Researcher: The target is a DUF4440 domain-containing protein, with this sequence: MKANNSELESELLASWTQFREALVRGDTDALRTLLDDDFKLGHMTGYLQPRQEWLKEIEAGEAVYHSIQDAEVTVHLKTESRATVIARTRTEATVGGTKGQWQMSFVTEYMRRPGDWVAMQTHGSAW

The starting binder is: NNFDFSEMTDEELEEFLEKRMKKLIEKYGEEGKEVVEEFKGRKYKSLQEAVQWLIYRAWRKFK

In silico complex, binder last:
Amino acid sequence: MKANNSELESELLASWTQFREALVRGDTDALRTLLDDDFKLGHMTGYLQPRQEWLKEIEAGEAVYHSIQDAEVTVHLKTESRATVIARTRTEATVGGTKGQWQMSFVTEYMRRPGDWVAMQTHGSAW
Amino acid sequence: NNFDFSEMTDEELEEFLEKRMKKLIEKYGEEGKEVVEEFKGRKYKSLQEAVQWLIYRAWRKFK
């Protein structure tokens, strides 16, 4: 292992940036490479949304992320290969026909694979 | 229909919730009432959280 903690943190911040930017672009091809096959989006309702369902909603324009602006991003390294990224954001999105601006927290669990970090799950909530 | 939930006052958020609950009952009848009753039976950390819950819950149920 050649990466140190500062280097790992930089990789995770870049991974979150790629994830956030792919959402704003609606780039589901990019999201398929960034998100694990079994990725789930946890909602505050308790619903664990499968990756395929979420990507279909993005492709159909049912979930649209107009902008996601980081207010505070924190990286918690659990091991050399496991980390949590907590992003407190101001997010403008249309969901279920309602367009709104929110203080949205994204808590993403990452696992390190050869060459990159893959998001294993994200939980969204108000902050 | 462009809401800035992060900048709305508590009074504005409560007004939004009341209007949305009325719309759910009007559009979906008994099933809408069930969502409204579920909403009212929960505790929320903030009115912004309550708004998020109601929007997402209704969307999932009636989509």
């Amino acid at each position: 292992m050649k990466a140190n903690n500062s280097e790992l943190e930089s990789e995770l911040l870049a991974s979150w940036t790629q994830f956030r930017e792919a959402l704003v672009r609606g780039d589901t091809d990019a999201l398929r490479t960034l998100l694990d096959d079994d990725f789930k989006l946890g909602h505050m309702t308790g619903y664990l949304q499968p990756r395929q369902e979420w990507l279909k909603e993005i492709e159909a324009g049912e979930a649209v992320y107009h902008s996601i602006q980081d207010a505070e991003v924190t990286v918690h390294l659990k091991t050399e290969s496991r980390a949590t990224v907590i992003a407190r954001t101001r997010t403008e999105a249309t969901v279920g026909g309602t367009k709104g601006q929110w203080q949205m927290s994204f808590v993403t669990e990452y696992m390190r694979r050869p060459g990159d970090w893959v998001a294993m799950q994200t939980h969204g909530s108000a902050w | 229909n462009n809401f800035d939930f992060s900048e709305m006052t508590d009074e504005e958020l409560e007004e939004f919730l009341e209007k949305r609950m009325k719309k759910l009952i009007e559009k979906y009848g008994e099933e809408g009432k069930e969502v409204v009753e579920e909403f009212k039976g929960r505790k929320y950390k903030s009115l912004q959280e309550a708004v998020q819950w109601l929007i997402y819950r209704a969307w999932r149920k009636f989509k």

Modeller: All structures and binding outcomes here are computed predictions, not assay measurements.

Researcher: The first variant is F5Y+E7M. In a binder loop, Phe5 lies against target Thr98, Gly100 and Trp102 and pairs backbones with Gln101, while binder Glu7 forms a salt bridge with target Arg90. What happens?

Modeller: It ranks lower, so the start remains the working design. The binder cannot be placed reliably, which leaves no contacts to interpret, and neither swap can be singled out.

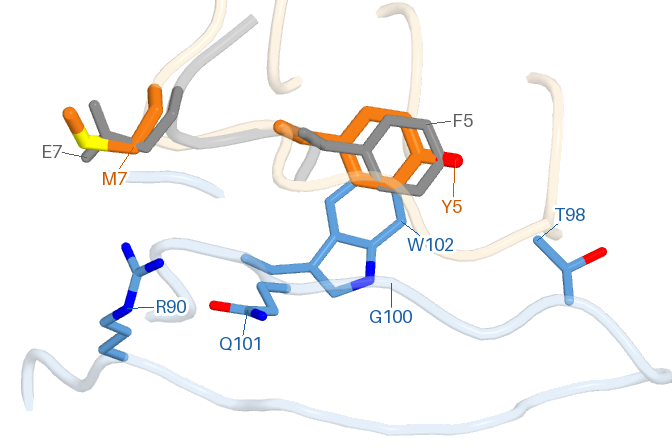
F5Y+E7M, with old side chains in gray, new ones in orange, and target Arg90, Thr98, Gly100, Gln101 and Trp102 in blue. In every panel, a dashed line is a polar contact in that particular model; the description keeps to bonds found in a majority of the models.

Researcher: What about F5M alone, replacing that same ring with a flexible chain?

Modeller: That is predicted to be harmful. Met5 keeps only target Trp102, which binder Val51 and Ile55 stop touching, and binder positions 5 and 6 lose their backbone hydrogen bonds to target Gln101. The ring probably helps seat the whole loop.

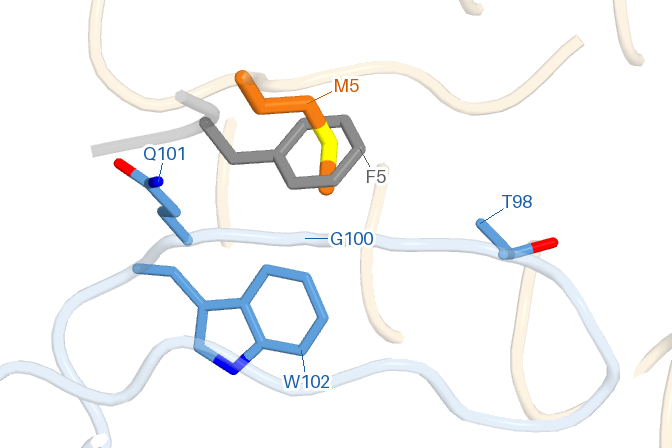
F5M beside target Thr98, Gly100, Gln101 and Trp102.

Researcher: E49Q removes a charge from the binder's third helix, where Glu49 rests on target Met44.

Modeller: It ranks higher and enters the working design. Binder Gln49 keeps Met44 and reaches target Ala126, hydrogen bonding to its backbone. Binder Gln52 also bonds to that backbone and meets target Ser125, while binder Trp53 gains Met44. An amide can donate a hydrogen bond where a carboxylate cannot, which may explain the gain.

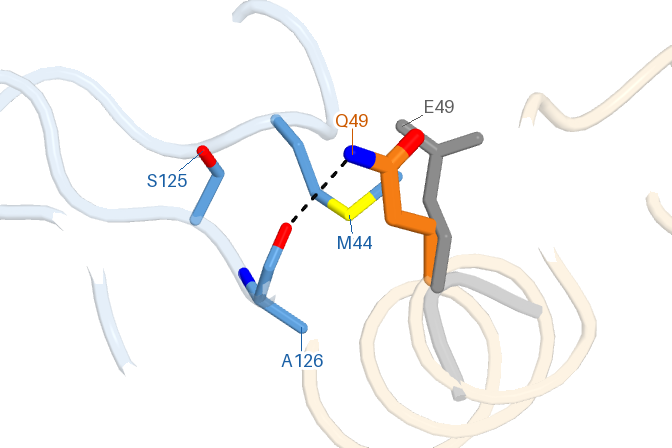
E49Q with target Met44, Ser125 and Ala126.

Researcher: And F16Y, in the first helix? Binder Phe16 has no lasting contact with the target.

Modeller: The ranking is essentially unchanged, and the swap is not kept. Tyr16 only grazes target Thr98, while binder Phe5 loses touch with it, so the hydroxyl seems to add little.

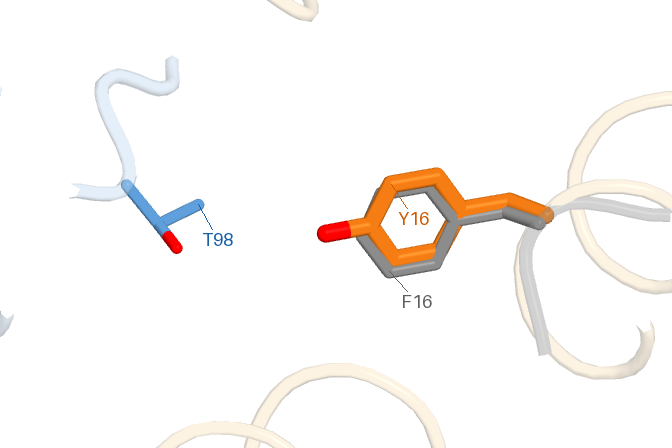
F16Y near target Thr98.

Researcher: In the binder loop, Ser6 hydrogen bonds to target Arg90, pairs backbones with Gln101, and touches Trp102 and Gln103. How does S6A fare?

Modeller: Predicted affinity is much higher, and the working design now carries S6A+E49Q. Ala6 retains only the Gln101 and Trp102 contacts. Farther away, binder Tyr56 leaves target Val95 for Thr45 and Tyr47 and hydrogen bonds to His43. A small nonpolar group may suit this spot because it avoids the cost of stripping water from a hydroxyl, though the local contacts don't explain so large a gain.

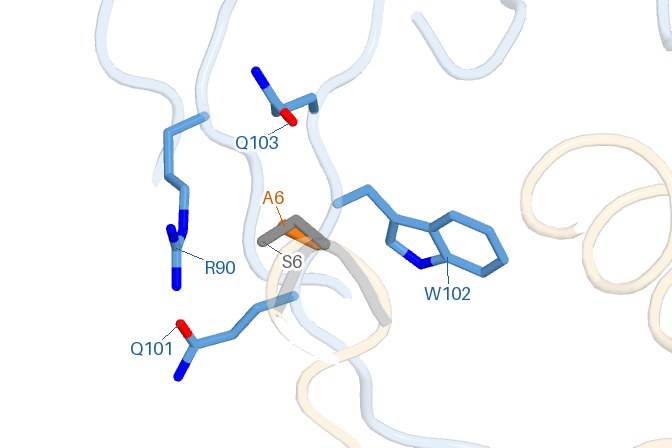
S6A among target Arg90, Gln101, Trp102 and Gln103.

Researcher: Binder Arg60, in the third helix, leans on target Tyr47 and forms salt bridges with Glu53 and Glu57. What does R60L do?

Modeller: It is computed to be unfavorable. Leu60 keeps Tyr47 but cannot form the bridges. Binder Tyr56 loses target Thr45 and Tyr47, and binder Lys63 switches from target Glu62 to Glu53. Leucine apparently offers too little new packing to repay the lost charge pairing.

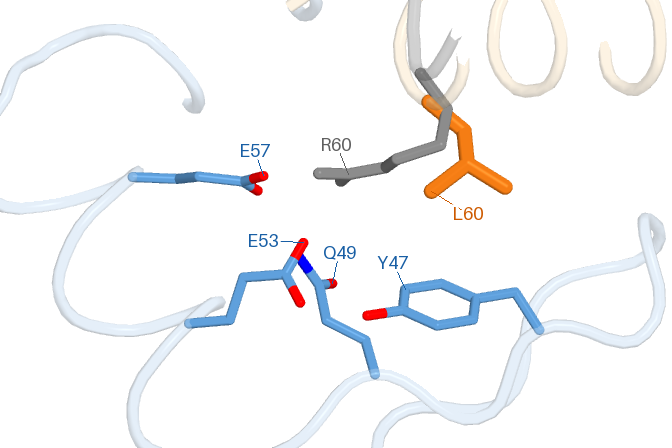
R60L with target Tyr47, Gln49, Glu53 and Glu57.

Researcher: A6S+Q52Y restores the serine beside target Gln101 and Trp102 and alters the third helix. There, binder Gln52 touches target Met44, Trp102, Met104 and Ser125 and bonds to the backbone of Gly124 and Ala126.

Modeller: The pair ranks far worse. Ser6 recovers its former contacts. Tyr52 hydrogen bonds to target His43 and keeps the methionines and Trp102, but loses the stretch from Gly124 to Ala126. Undoing S6A probably costs a good deal, so the tyrosine's share is unclear.

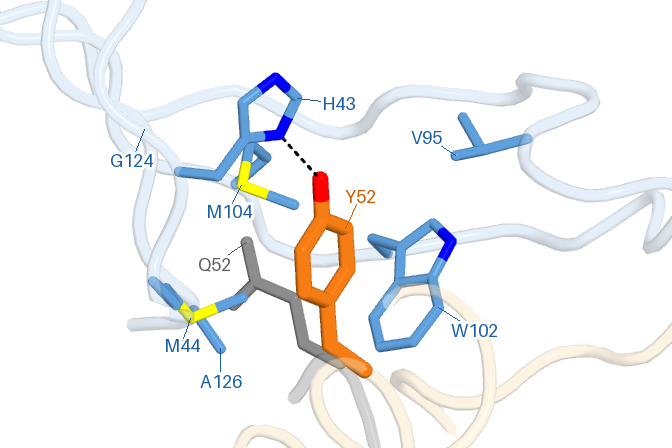
Q52Y amid target His43, Met44, Trp102, Met104, Gly124 and Ala126.

Researcher: How about A6F, enlarging the binder alanine that sits against target Trp102?

Modeller: Predicted affinity is far lower. Phe6 holds the backbone bond to target Gln101 but lies against Arg90 and Gln103 instead of Trp102. The space next to that tryptophan likely fits a methyl group but not a ring.

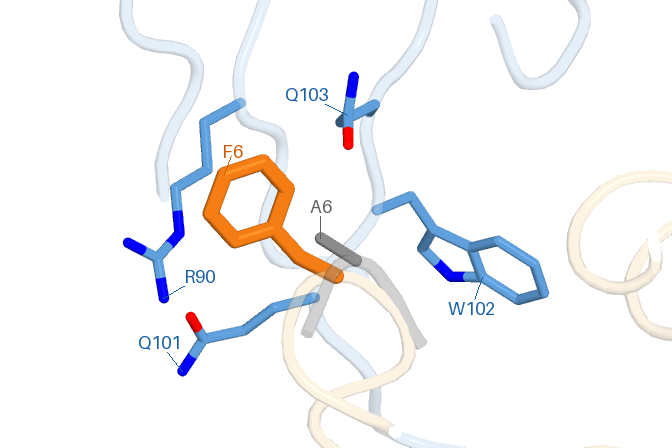
A6F beside target Arg90, Gln101, Trp102 and Gln103.

Researcher: F5Y now comes by itself, adding a hydroxyl to the binder ring that covers target Thr98, Gly100 and Trp102.

Modeller: The swap is predicted to be very harmful. Tyr5 keeps Gly100, Trp102 and the backbone pairing but loses Thr98, and binder Arg20 loses its hydrogen bond to that threonine. There may be no room for the hydroxyl without shifting the ring.

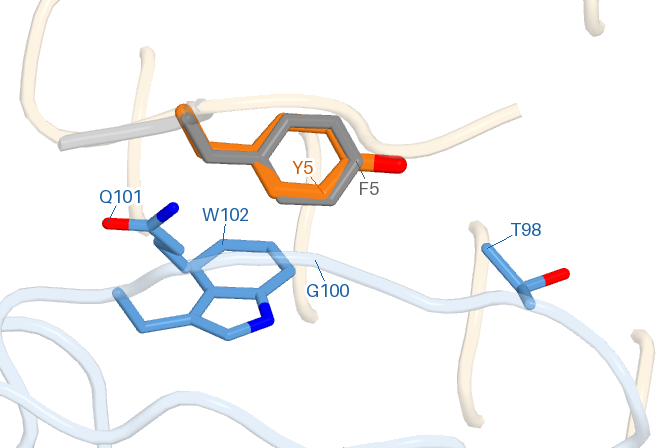
F5Y against target Thr98, Gly100, Gln101 and Trp102.

Researcher: In the binder's strand, Phe3 touches target Thr98 and pairs backbones with Lys99 and Gln101. What comes of F3L?

Modeller: It ranks lower. Leu3 preserves the pairing, but both it and binder Arg20 are out of contact with Thr98. Binder Asn2 gains a hydrogen bond to target Glu92, seemingly too little to replace the ring's packing.

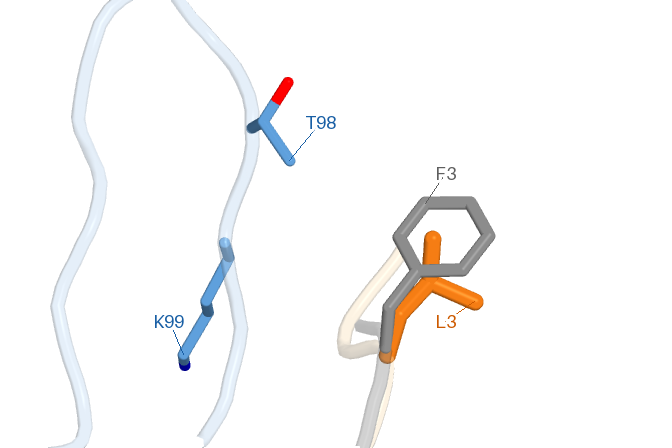
F3L next to target Thr98 and Lys99.

Researcher: And W53N? Binder Trp53, in the third helix, lies over target Met44 and Thr45.

Modeller: That is computed to be strongly unfavorable. Asn53 hardly reaches either residue, and binder Arg57 loses Thr45, although binder Arg42 finds that threonine's backbone. This patch probably needs broader cover than a short polar side chain gives.

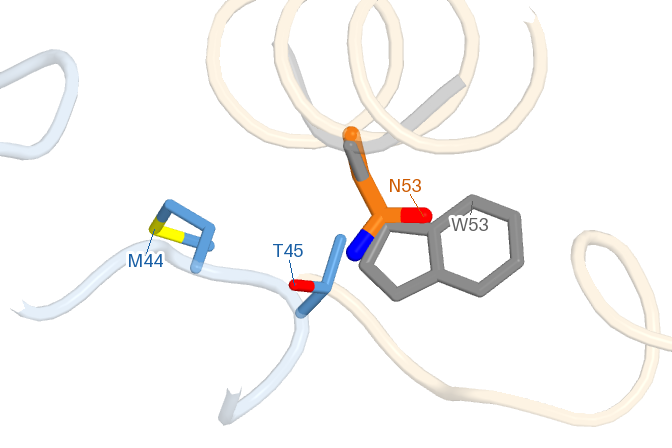
W53N with target Met44 and Thr45.

Researcher: F3Y+W53L changes both of those binder rings, the one on target Thr98 and the one on Met44 and Thr45.

Modeller: Together they rank much lower. Tyr3 and Leu53 keep their predecessors' partners, so their contacts don't explain it. Elsewhere, binder Arg42 gains target Thr45, while binder Gln52 and Tyr56 lose target Gly124 and Tyr47, respectively. Leucine's smaller surface may matter, but neither swap is isolated.

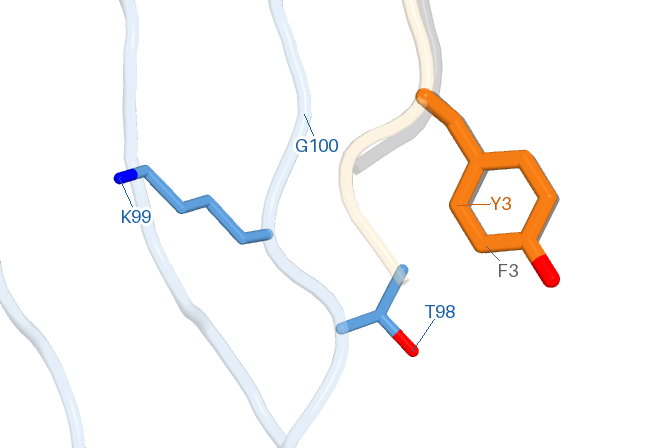
F3Y alongside target Thr98, Lys99 and Gly100.

Researcher: What about Q52F alone? Binder Gln52 runs past target Met44, Trp102 and Met104 to Gly124, Ser125 and Ala126.

Modeller: This variant ranks far worse. Phe52 keeps the hydrophobic partners but loses Ser125 and the bonds to the target backbone. A rigid ring may be unable to follow the path of a slender, flexible chain, which would also fit the tyrosine variant.

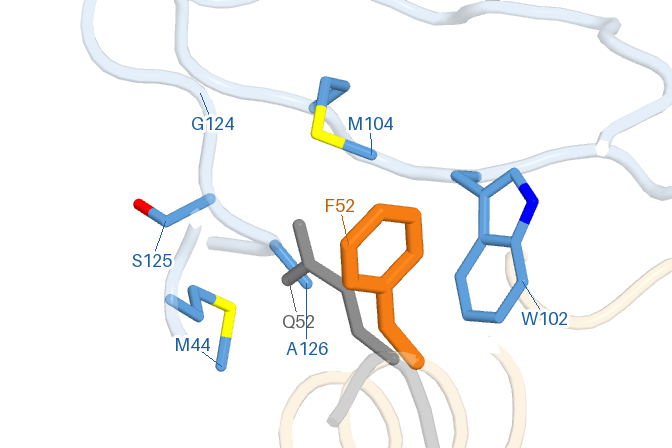
Q52F among target Met44, Trp102, Met104, Gly124, Ser125 and Ala126.

Researcher: Next is R20H+Y56F. From the binder's first helix, Arg20 hydrogen bonds to target Thr98. From its third, Tyr56 bonds to target His43 and touches Thr45 and Tyr47.

Modeller: The combination is predicted to be highly harmful. His20 makes no stable contact, and Phe56 touches only target Val95. Losing either hydrogen bond, or the tyrosine's packing, could contribute, but the effects cannot be separated.

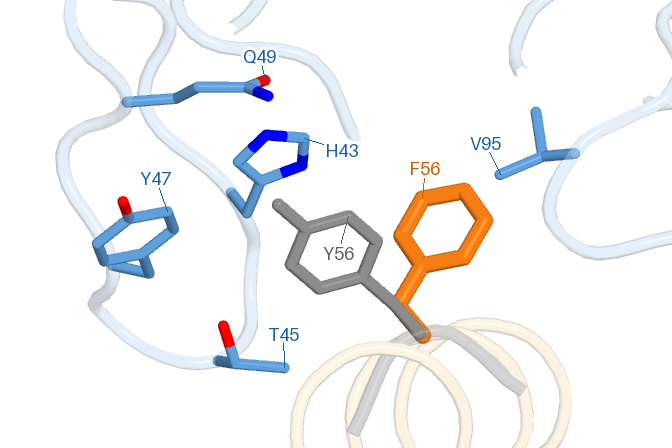
Y56F with target His43, Thr45, Tyr47, Gln49 and Val95.

Researcher: Q52M+R60F replaces the binder glutamine bonded to target Gly124 and Ala126, along with the arginine that touches target Tyr47 and bridges to Glu53 and Glu57. How does it do?

Modeller: Predicted affinity is higher, and both swaps join the working design. Met52 gives up the hydrogen bonds but nestles against target Met44, Trp102, Met104, Ser125 and Ala126. Phe60 trades the salt bridges for a wider footprint on target His43, Tyr47 and Gln49. Target Glu53 and Glu57 gain a bridge from binder Lys63 and a hydrogen bond from binder Trp59, respectively. Binder Tyr56 shifts toward target Val95, losing its bond to His43. Added nonpolar packing plausibly outweighs the polar losses, though neither swap can take the credit alone.

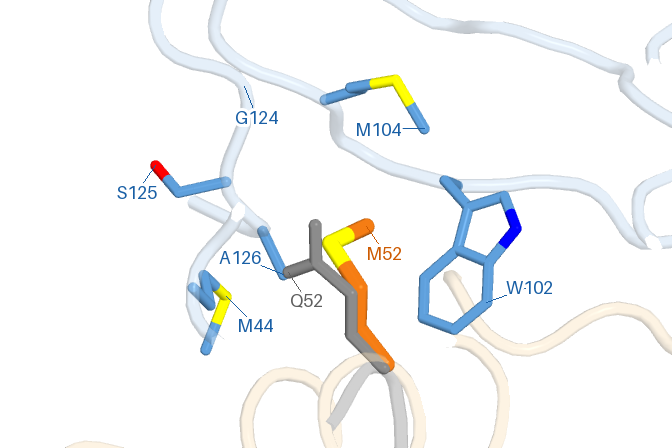
Q52M amid target Met44, Trp102, Met104, Gly124, Ser125 and Ala126.

Researcher: What happens with E7A, at the binder loop glutamate that pairs with target Arg90?

Modeller: It is predicted to be harmless, with no real gain, and is not carried forward. Ala7 has no persistent target contact. The bridge may be dispensable because binder Asp4 also pairs with Arg90.

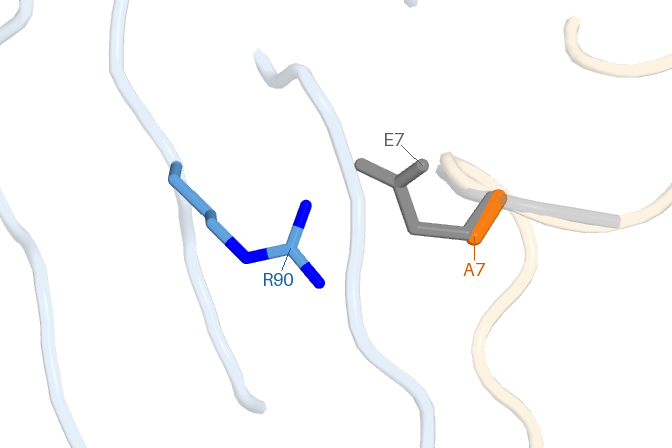
E7A near target Arg90.

Researcher: F5I puts a branched side chain where binder Phe5 meets target Thr98, Gly100 and Trp102.

Modeller: It ranks far lower. Ile5 keeps Trp102 and the backbone bond to target Gln101, but misses Thr98 and Gly100. As with methionine, being hydrophobic seems insufficient without a flat ring to span the patch.

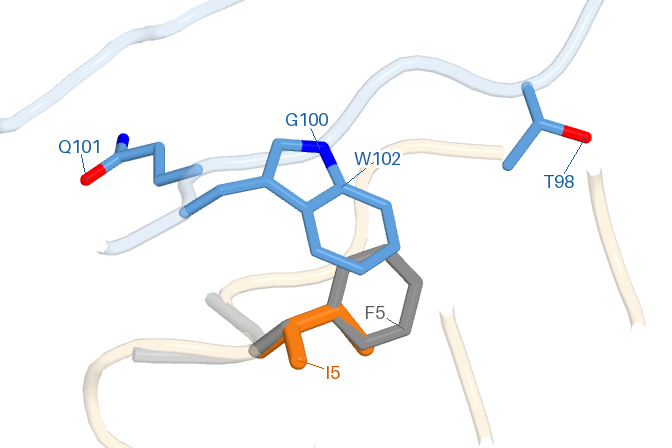
F5I beside target Thr98, Gly100, Gln101 and Trp102.

Researcher: And R42Y? Arg42 sits in a binder loop and just brushes target Met44.

Modeller: Predicted affinity is about the same, so the arginine stays. Tyr42 also only skims Met44, though binder Trp53 regains contact with it. The position is probably too peripheral to matter much.

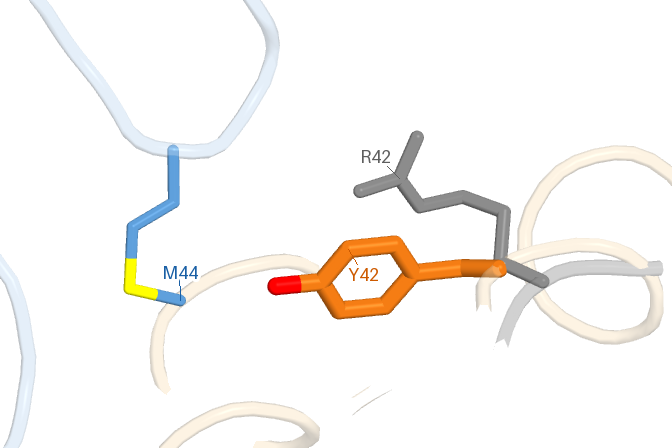
R42Y next to target Met44.

Researcher: Which design is best overall?

Modeller: The one carrying S6A+E49Q+Q52M+R60F, which ranks far better than the start and has a confidently predicted interface. Its sequence is: NNFDFAEMTDEELEEFLEKRMKKLIEKYGEEGKEVVEEFKGRKYKSLQQAVMWLIYRAWFKFK

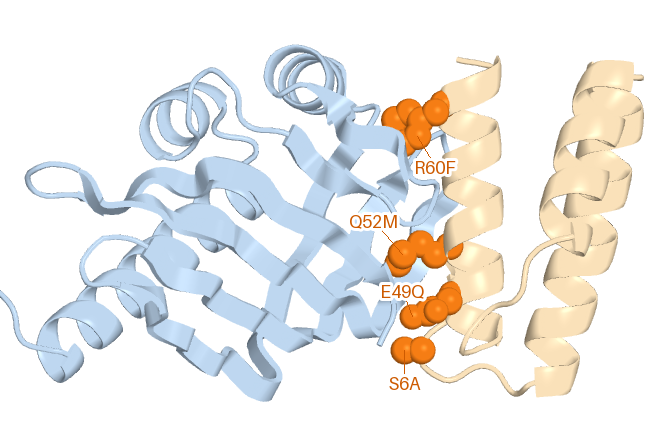
The whole final complex, with the target in pale blue, the binder in pale orange, and the side chains changed by S6A+E49Q+Q52M+R60F as orange spheres.

Researcher: So what does this target want from a binder?

Modeller: The predictions favor a strand and loop that pair with the backbone of target Lys99 and Gln101, with closely fitted side chains around Thr98 and Trp102. That means a ring at binder position 3, phenylalanine specifically at 5, and a small nonpolar alanine at 6, with binder Arg20 also reaching Thr98.

Along the binder's third helix, they favor a neutral amide at 49 for the backbone of target Ala126, and a broad tryptophan at 53 over target Thr45. Flexible methionine at 52 and aromatic phenylalanine at 60 are favored as a pair. Binder Tyr56, Trp59 and Lys63 extend the modelled interface across target His43, Val95 and the nearby glutamates, though none is varied alone.

They disfavor tyrosine, methionine or isoleucine at binder position 5, serine or a bulky ring at 6, a ring at 52, a small polar residue at 53, and leucine at 3 or 60. Positions 7 and 42 tolerate the single swaps tried. Overall, the predictions appear to favor a close fit in shape over keeping every side-chain hydrogen bond or salt bridge.